Q: The target is a GntR family transcriptional regulator: MNRDQFFFHDLSHFPIVTAKHGGAPDGYSASWIREMEMLVNNPQPFVLVVPDMRQEAGHEDRKAMVEWQTTNMPRLRARCRAFIAVERDAEALEKIRKRAEKMARAFDMPFLAVASATEAMQCAREVLGQAGPGGFNLS

The starting binder is a nanobody, numbered sequentially along its chain: QVQLQESGGGLVQAGGSLRLSCAVSGIIFRAANLYWYRQAPGKQRELVAIITFKGRTEYADSAKGRFTISRDNTKNTVYLQMDNLKPEDTAVYYCNALEMWFEYWGQGTQVTVSS

Predicted starting complex, target first:
């Protein structure tokens, strides 16, 4: 994958993919969908970290992204090991955790919420199985 | 622009039935996961039933065997059929929709079950 073709996703820590949000023009969903297509077509599994859950997408862009995600959930399950949301405000985090539990139940894949970017990276590494021989091995 | 409008609540005698409806607009209804919650006076809001976008259903123990959740994607409407109602089912019933990370709530409809 060519990292220069990604504008709405930060691949600098691939297979941990961080969503970029803010300043997106109307109609950005087509480019976002193209990037998601490249991610799910890549054979290497990934984790998607969403650092800002604010609803800033225009109505039509929201619908387009929702339509793509719902239609392509089997492809997402095959490649995306988890969606991890970041929310620093404790009250908002509790609400997002409840939504994440609903999402995980509905789509049969991990949707998680954490309090910081540092915690999100740790959680992503655990989901990808990076706690293996490089960590503590008692055998 | 997103609206969830519940209807079908009211007063019913114990053993009776009610059908709640929730009409939804402003979302891609076929992509939404839909929920019924209820809140009795002095109690916490509790989940009653779930229907996912694929049509899989789940029920709270208190609802199993008596309540049926269903959806009609052509009418953008979710239903709760409530049979063999008991006084302890008295509550405000809330419709809830989750379209990916976007969550929406209705205003609620009162169900009152008299003895």
């Amino acid at each position: 994958m060519n990292r220069d073709q990604f504008f709405f996703h930060d691949l600098s820590h691939f297979p941990i993919v961080t969503a970029k949000h803010g300043g997106a023009p109307d109609g950005y969903s087509a480019s976002w969908i193209r990037e998601m297509e490249m991610l799910v077509n890549n054979p290497q599994p990934f984790v998607l970290v969403v650092p800002d859950m604010r609803q800033e997408a225009g109505h039509e862009d929201r619908k387009a992204m929702v339509e793509w995600q719902t239609t392509n959930m089997p492809r997402l399950r095959a490649r995306c090991r988890a969606f991890i949301a970041v929310e620093r405000d404790a009250e908002a985090l509790e609400k997002i955790r409840k939504r994440a539990e609903k999402m995980a139940r509905a789509f049969d894949m991990p949707f998680l919420a954490v309090a910081s970017a540092t915690e999100a990276m740790q959680c992503a590494r655990e989901v990808l199985g990076q706690a293996g021989p490089g960590g503590f091995n008692l055998s | 622009q997103v609206q969830l409008q519940e209807s079908g609540g009211g007063l019913v005698q114990a053993g009776g039935s009610l059908r709640l409806s929730c009409a939804v607009s402003g979302i891609i209804f076929r992509a939404a996961n839909l929920y019924w919650y209820r809140q009795a006076p002095g109690k916490q809001r509790e989940l009653v039933a779930i229907i996912t976008f694929k049509g899989r259903t789940e029920y709270a123990d208190s609802a199993k065997g008596r309540f049926t959740i269903s959806r009609d994607n052509t009418k953008n409407t979710v239903y709760l059929q409530m049979d063999n109602l008991k006084p302890e089912d008295t509550a405000v019933y809330y419709c809830n929709a989750l379209e990916m990370w976007f969550e929406y709530w209705g205003q609620g409809t009162q169900v009152t079950v008299s003895s």

A: All structures and binding effects here are model predictions, so experiments might show something different.

Q: Binder Glu99, in CDR3, forms a salt bridge with target Arg62 and rests against Val66. Judge the Glu99→Asp variant: does predicted binding drop?

A: No, it climbs, and this becomes the best design so far. Asp99 keeps the Val66 contact but loses the bridge. The shorter side chain may let the loop settle differently, since binder Trp101 now meets target Met65 and hydrogen-bonds to Gln69.

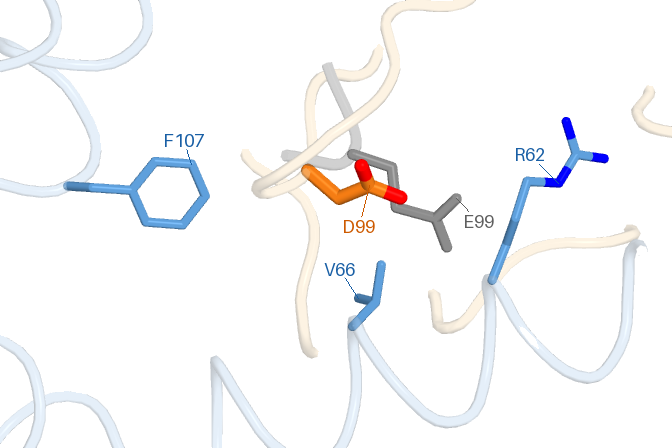
Glu99→Asp is shown with the old side chain gray, the new one orange, and target Arg62, Val66 and Phe107 blue. Throughout, dashed lines are the polar contacts of just the one model drawn; some don't hold up in repeat predictions, and the text doesn't count them.

Q: Binder Asn96, in CDR3, hydrogen-bonds to target Lys102. Would the Asn96→Gly variant be a stronger or a weaker candidate?

A: Much weaker, the predictions suggest, so Asn96 stays. Glycine makes no lasting contact, and probably costs both the hydrogen bond and some loop rigidity.

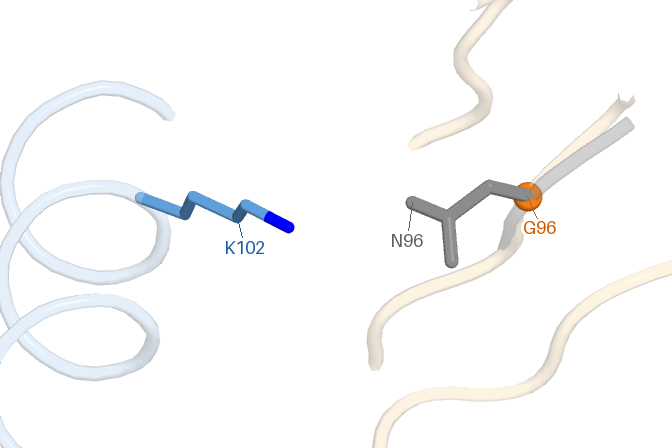
Asn96→Gly is shown beside target Lys102.

Q: Binder Arg56, in CDR2, hydrogen-bonds to the backbone of target Arg105. Binder Met100, in CDR3, lies against target Gln69, Met73, Phe83, Phe107 and Phe111. Is binding better with Arg56→Asn and Met100→Leu?

A: No, it is predicted to be far worse, and neither is kept. Asn56 seems too short to reach the target backbone, while Leu100 retains all those neighbors except Phe83. Either replacement could be responsible.

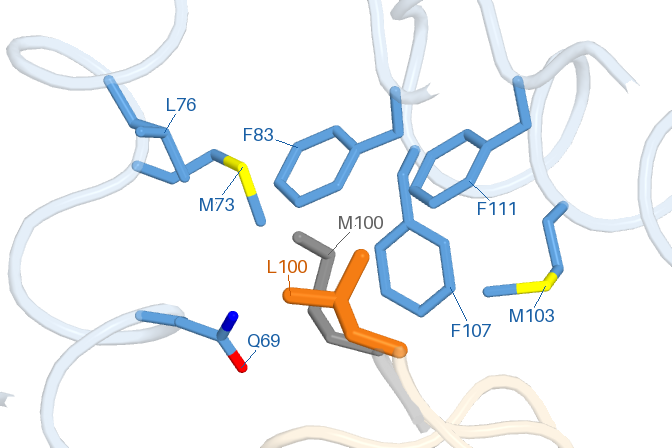
Met100→Leu is shown among target residues including Gln69, Met73, Phe83 and Phe107.

Q: In CDR1, binder Gly26 makes a backbone hydrogen bond to target His59, and binder Tyr35 leans on target Lys102. Judge Gly26→Arg with Tyr35→His: does binding drop?

A: Yes, predicted binding drops sharply, and both are discarded. No reliable bound arrangement emerges, so contacts cannot explain the loss.

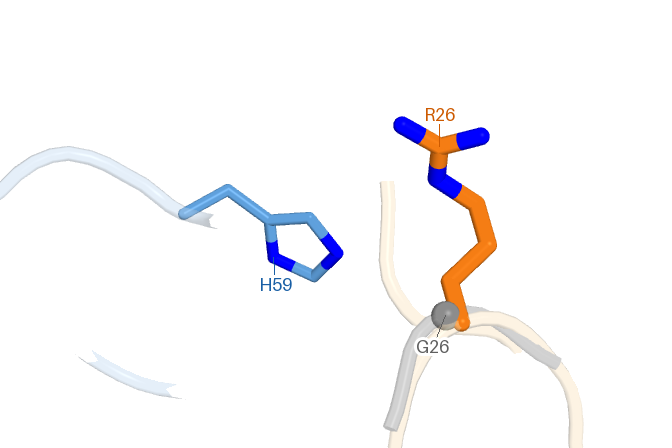
Gly26→Arg is shown with target His59.

Q: Would Tyr35→Asn alone, removing that ring from beside target Lys102, make a stronger or a weaker candidate?

A: Far weaker, by prediction, so Tyr35 remains. The binder's placement is again uncertain, but this time the loss traces to one position. A small amide probably cannot support the lysine's hydrocarbon stem as a broad ring does.

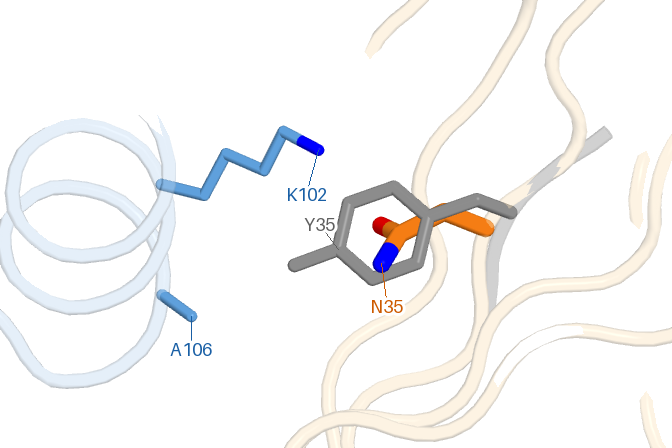
Tyr35→Asn is shown with target Lys102 and Ala106.

Q: Binder Gly26 and Asn96 hydrogen-bond to target His59 and Lys102, respectively. Does the nanobody bind better with Gly26→Leu and Asn96→Gly?

A: No, computed binding is far worse, and the pair is set aside. There is no dependable complex to inspect. Gly96 is already damaging alone, so this says little about Leu26.

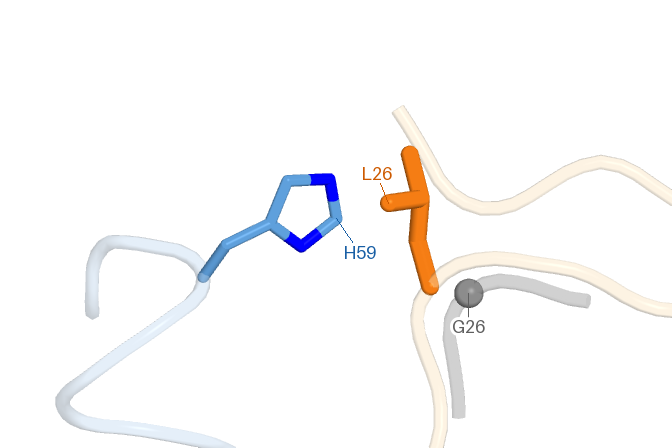
Gly26→Leu is shown with target His59.

Q: Binder Arg56 holds the backbone of target Arg105, and binder Asp99 touches target Val66. Judge Arg56→Met with Asp99→Glu: does binding drop?

A: Yes, steeply in the model, so neither carries forward. Met56 has no stable contact, and its side chain cannot donate a hydrogen bond. Glu99 regains target Arg62, but binder Trp101 loses target Met65. Undoing the earlier gain probably contributes, and losing the arginine may too.

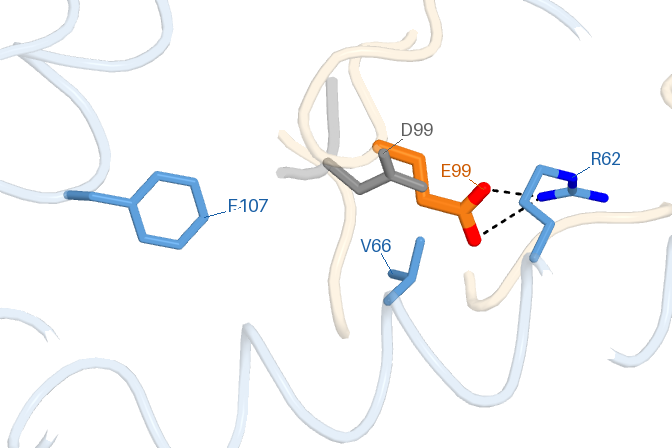
Asp99→Glu is shown with target Arg62, Val66 and Phe107.

Q: Binder Lys54, in CDR2, sits near the like-charged target Arg77, while binder Met100 occupies the largely nonpolar patch around target Phe107. Would Lys54→Tyr with Met100→Trp be stronger or weaker?

A: Much weaker, it seems from the prediction, and both are dropped. Tyr54 grazes target Ala106. Trp100 spreads across the patch and hydrogen-bonds to target Thr70, but binder Trp101 loses target Met65 and Gln69. The bulky ring may displace its neighbor, though its effect is not isolated.

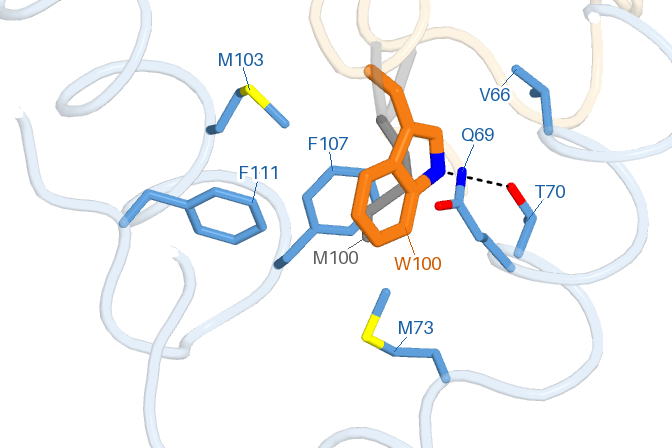
Met100→Trp is shown among target residues including Gln69, Thr70, Met73 and Phe107.

Q: Binder Gly26 still bonds to target His59, and binder Tyr35 flanks target Lys102. Is binding better with Gly26→Tyr and Tyr35→Gln?

A: No, it is expected to be far worse, so the best design so far stands. The binder finds no convincing position. Losing the ring at 35 could be enough, leaving the effect of Tyr26 unknown.

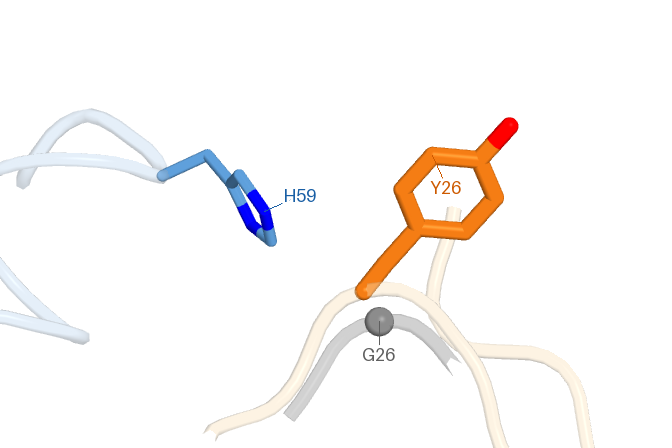
Gly26→Tyr is shown with target His59.

Q: Binder Asn33, in CDR1, rests on target Ala106, which binder Thr52, in CDR2, just brushes. Judge Asn33→Leu with Thr52→Asp: does binding drop?

A: Yes, modelled binding falls a long way, and neither is retained. Leu33 still meets Ala106, Asp52 has no steady partner, and binder Trp101 loses target Met65 and its bond to Gln69. An unpaired charge near a nonpolar surface may be costly, but the leucine could also matter.

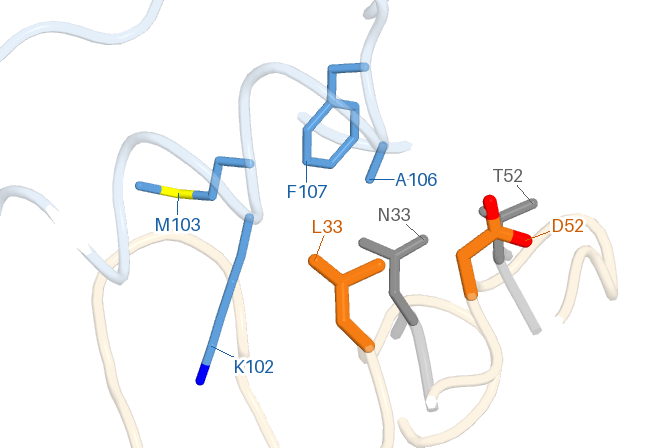
Asn33→Leu and Thr52→Asp are shown with target Lys102, Met103, Ala106 and Phe107.

Q: Binder Phe53, in CDR2, contacts target Thr70 and Phe107, and binder Phe102, in CDR3, lies against target Arg62. Would Phe53→Tyr with Phe102→Asn be stronger or weaker?

A: Stronger, according to the prediction, making this the best design so far. Tyr53 keeps both contacts and adds a hydrogen bond to target Arg77, whose charge is no longer close to binder Lys54. Asn102 only skims target Arg62 and Arg99. The new hydroxyl plausibly suits this polar edge, although either replacement could supply the gain.

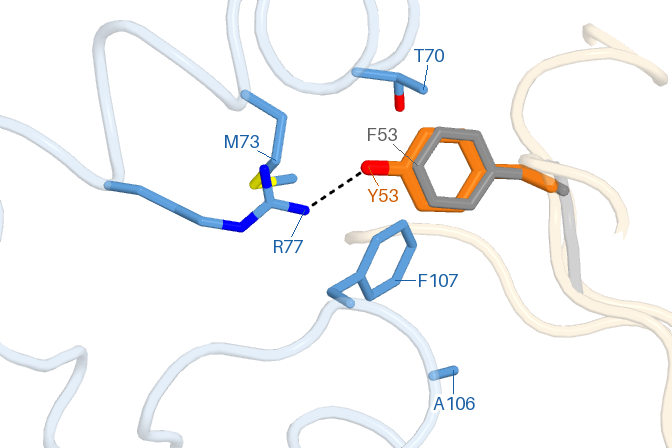
Phe53→Tyr is shown with target Thr70, Met73, Arg77, Ala106 and Phe107.

Q: Binder Lys54 now has no regular contact, and binder Met100 still reaches target Gln69, Met73, Phe83, Phe107 and Phe111. Is binding better with Lys54→Ser and Met100→Val?

A: Yes, predicted binding is better, and both join the best design so far. Ser54 also lacks a partner. Val100 touches target Val66, Gln69 and Phe107, and binder Trp101 gains target Met53. Compact valine may fit well enough while serine removes a positive charge facing a basic surface, but their shares are unresolved.

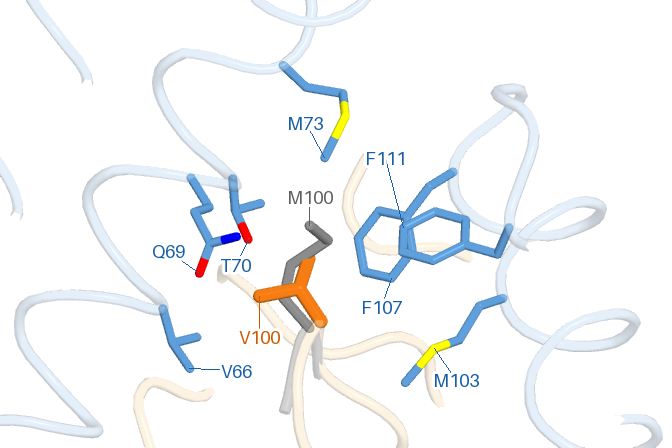
Met100→Val is shown among target residues including Val66, Gln69 and Phe107.

Q: Binder Tyr35 lies along target Lys102, and binder Asn102 lightly touches target Arg62, Arg99 and Met103. Judge Tyr35→Phe with Asn102→Ala: does binding drop?

A: No, it holds about steady in the model, and the best design so far is unchanged. Phe35 keeps the lysine contact, and Ala102 grazes target Arg99. This suggests that the ring at 35 matters more than its hydroxyl, and that the amide at 102 adds little.

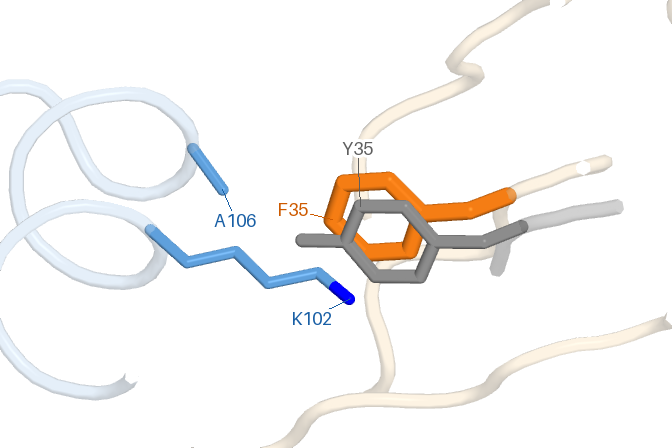
Tyr35→Phe is shown with target Lys102 and Ala106.

Q: Binder Ala31, in CDR1, touches target Thr70, and binder Val100 meets target Val66, Gln69 and Phe107. Would Ala31→Leu with Val100→Met be stronger or weaker?

A: Neither; it is predicted to be roughly equivalent, so Ala31 and Val100 stay. Leu31 adds target Val66 and Glu67, and Met100 reaches target Met73 and Phe111. However, binder Trp101 loses target Met53, Val66 and its bond to Gln69, so gains and losses may cancel.

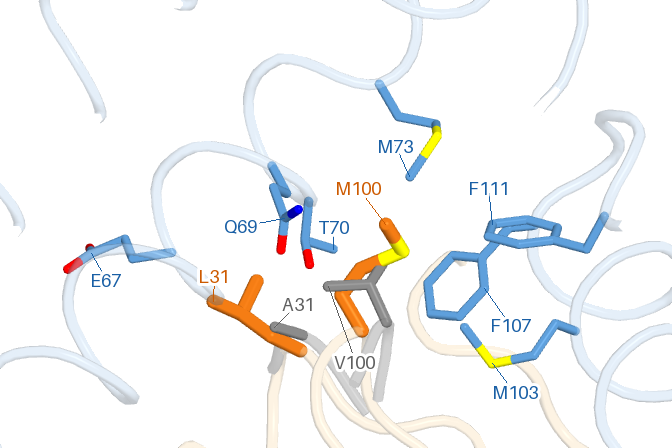
Val100→Met and Ala31→Leu are shown among target residues including Glu67, Thr70, Met73 and Phe111.

Q: Binder Glu58, in CDR2, forms a salt bridge with target Arg105. Binder Leu98, in CDR3, nestles against target Arg99, Lys102 and Met103. Is binding better with Glu58→Gln and Leu98→Gln?

A: No, it is computed to be far worse, and both are left behind. Gln58 loses the bridge. Gln98 still touches target Lys102 and Met103 and hydrogen-bonds to the Arg99 backbone. That bond apparently cannot repay the lost charge pair, the lost nonpolar side chain, or both.

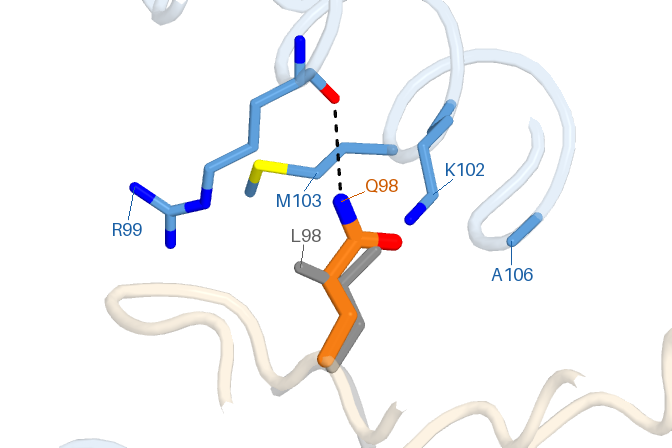
Leu98→Gln is shown with target Arg99, Lys102, Met103 and Ala106.

Q: Binder Asn96 bonds to target Lys102, while binder Tyr104, in CDR3, scarcely reaches target Arg62. Judge Asn96→Gln with Tyr104→Val: does binding drop?

A: Yes, the predicted drop is large, so neither is adopted. Gln96 keeps the hydrogen bond, Val104 makes no persistent contact, and binder Trp101 loses target Met53. These modest changes do not readily explain the loss; altered loop shape is one possibility.

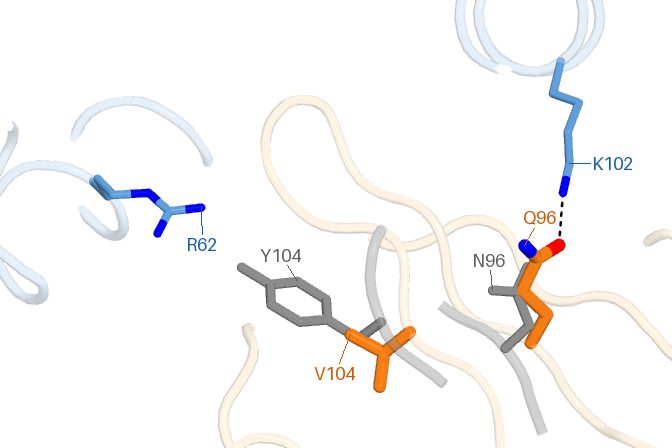
Asn96→Gln and Tyr104→Val are shown with target Arg62 and Lys102.

Q: Binder Tyr53 now covers target Thr70, Met73 and Phe107, and binder Arg56 bonds to the backbone of target Arg105. Would Tyr53→Val with Arg56→Phe be stronger or weaker?

A: Far weaker, the model suggests, and neither is kept. Both new residues lack steady contacts, and binder Glu58 loses its bridge to target Arg105. CDR2 probably loses much of its hold without the ring at 53 and the donor at 56.

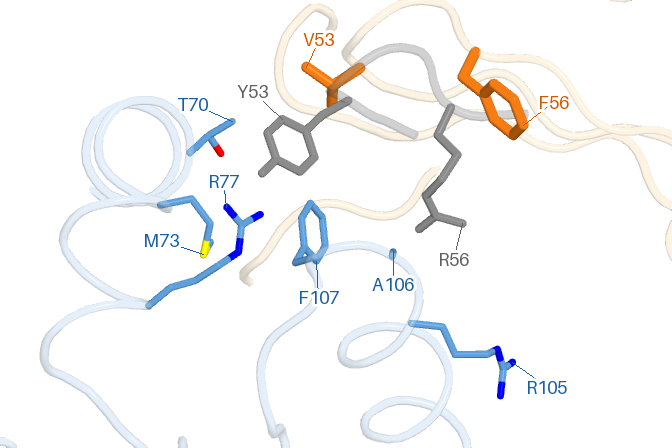
Tyr53→Val and Arg56→Phe are shown among target residues including Thr70, Met73, Arg105 and Phe107.

Q: Which design is best overall?

A: The one carrying Phe53→Tyr, Lys54→Ser, Glu99→Asp, Met100→Val and Phe102→Asn. It is predicted to bind far better than the start, with a confidently modelled interface.

Its sequence is: QVQLQESGGGLVQAGGSLRLSCAVSGIIFRAANLYWYRQAPGKQRELVAIITYSGRTEYADSAKGRFTISRDNTKNTVYLQMDNLKPEDTAVYYCNALDVWNEYWGQGTQVTVSS

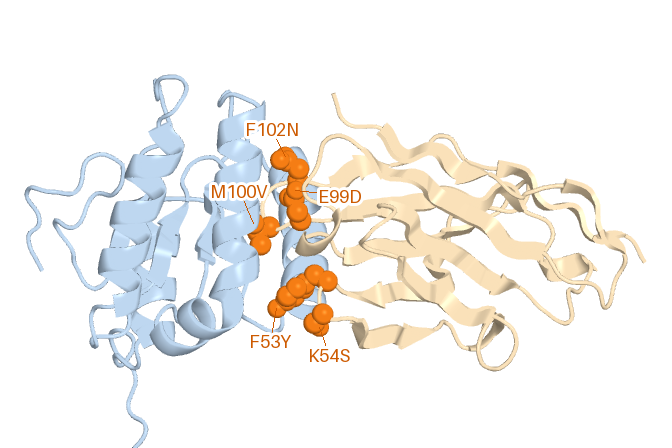
The final complex is shown with the target pale blue, the binder pale orange, and side chains that differ from the start as orange spheres.

Q: What does this target want from a binder?

A: The predictions favor nonpolar packing against its helices, with polar partners for its basic residues. Around target Lys102, they favor tyrosine or phenylalanine at binder position 35, hydrogen bonds from binder Tyr37 and Asn96, a salt bridge from Glu103 and packing from Leu98. In CDR2, they favor an aromatic ring at 53 against target Thr70 and Phe107, with binder Arg56 and Glu58 holding target Arg105. In CDR3, they favor short Asp99 and valine or methionine at 100, leaving binder Trp101 against target Met65 and Gln69. Binder Tyr37, Trp101 and Glu103 are never replaced, so their roles rest on contacts alone.

The predictions most clearly disfavor asparagine at binder position 35 and glycine at 96. Paired replacements also caution against tryptophan at 100, aspartate at 52, and removing Arg56 or Glu58. Extra contacts appear to offer little when they unsettle the neighboring ones.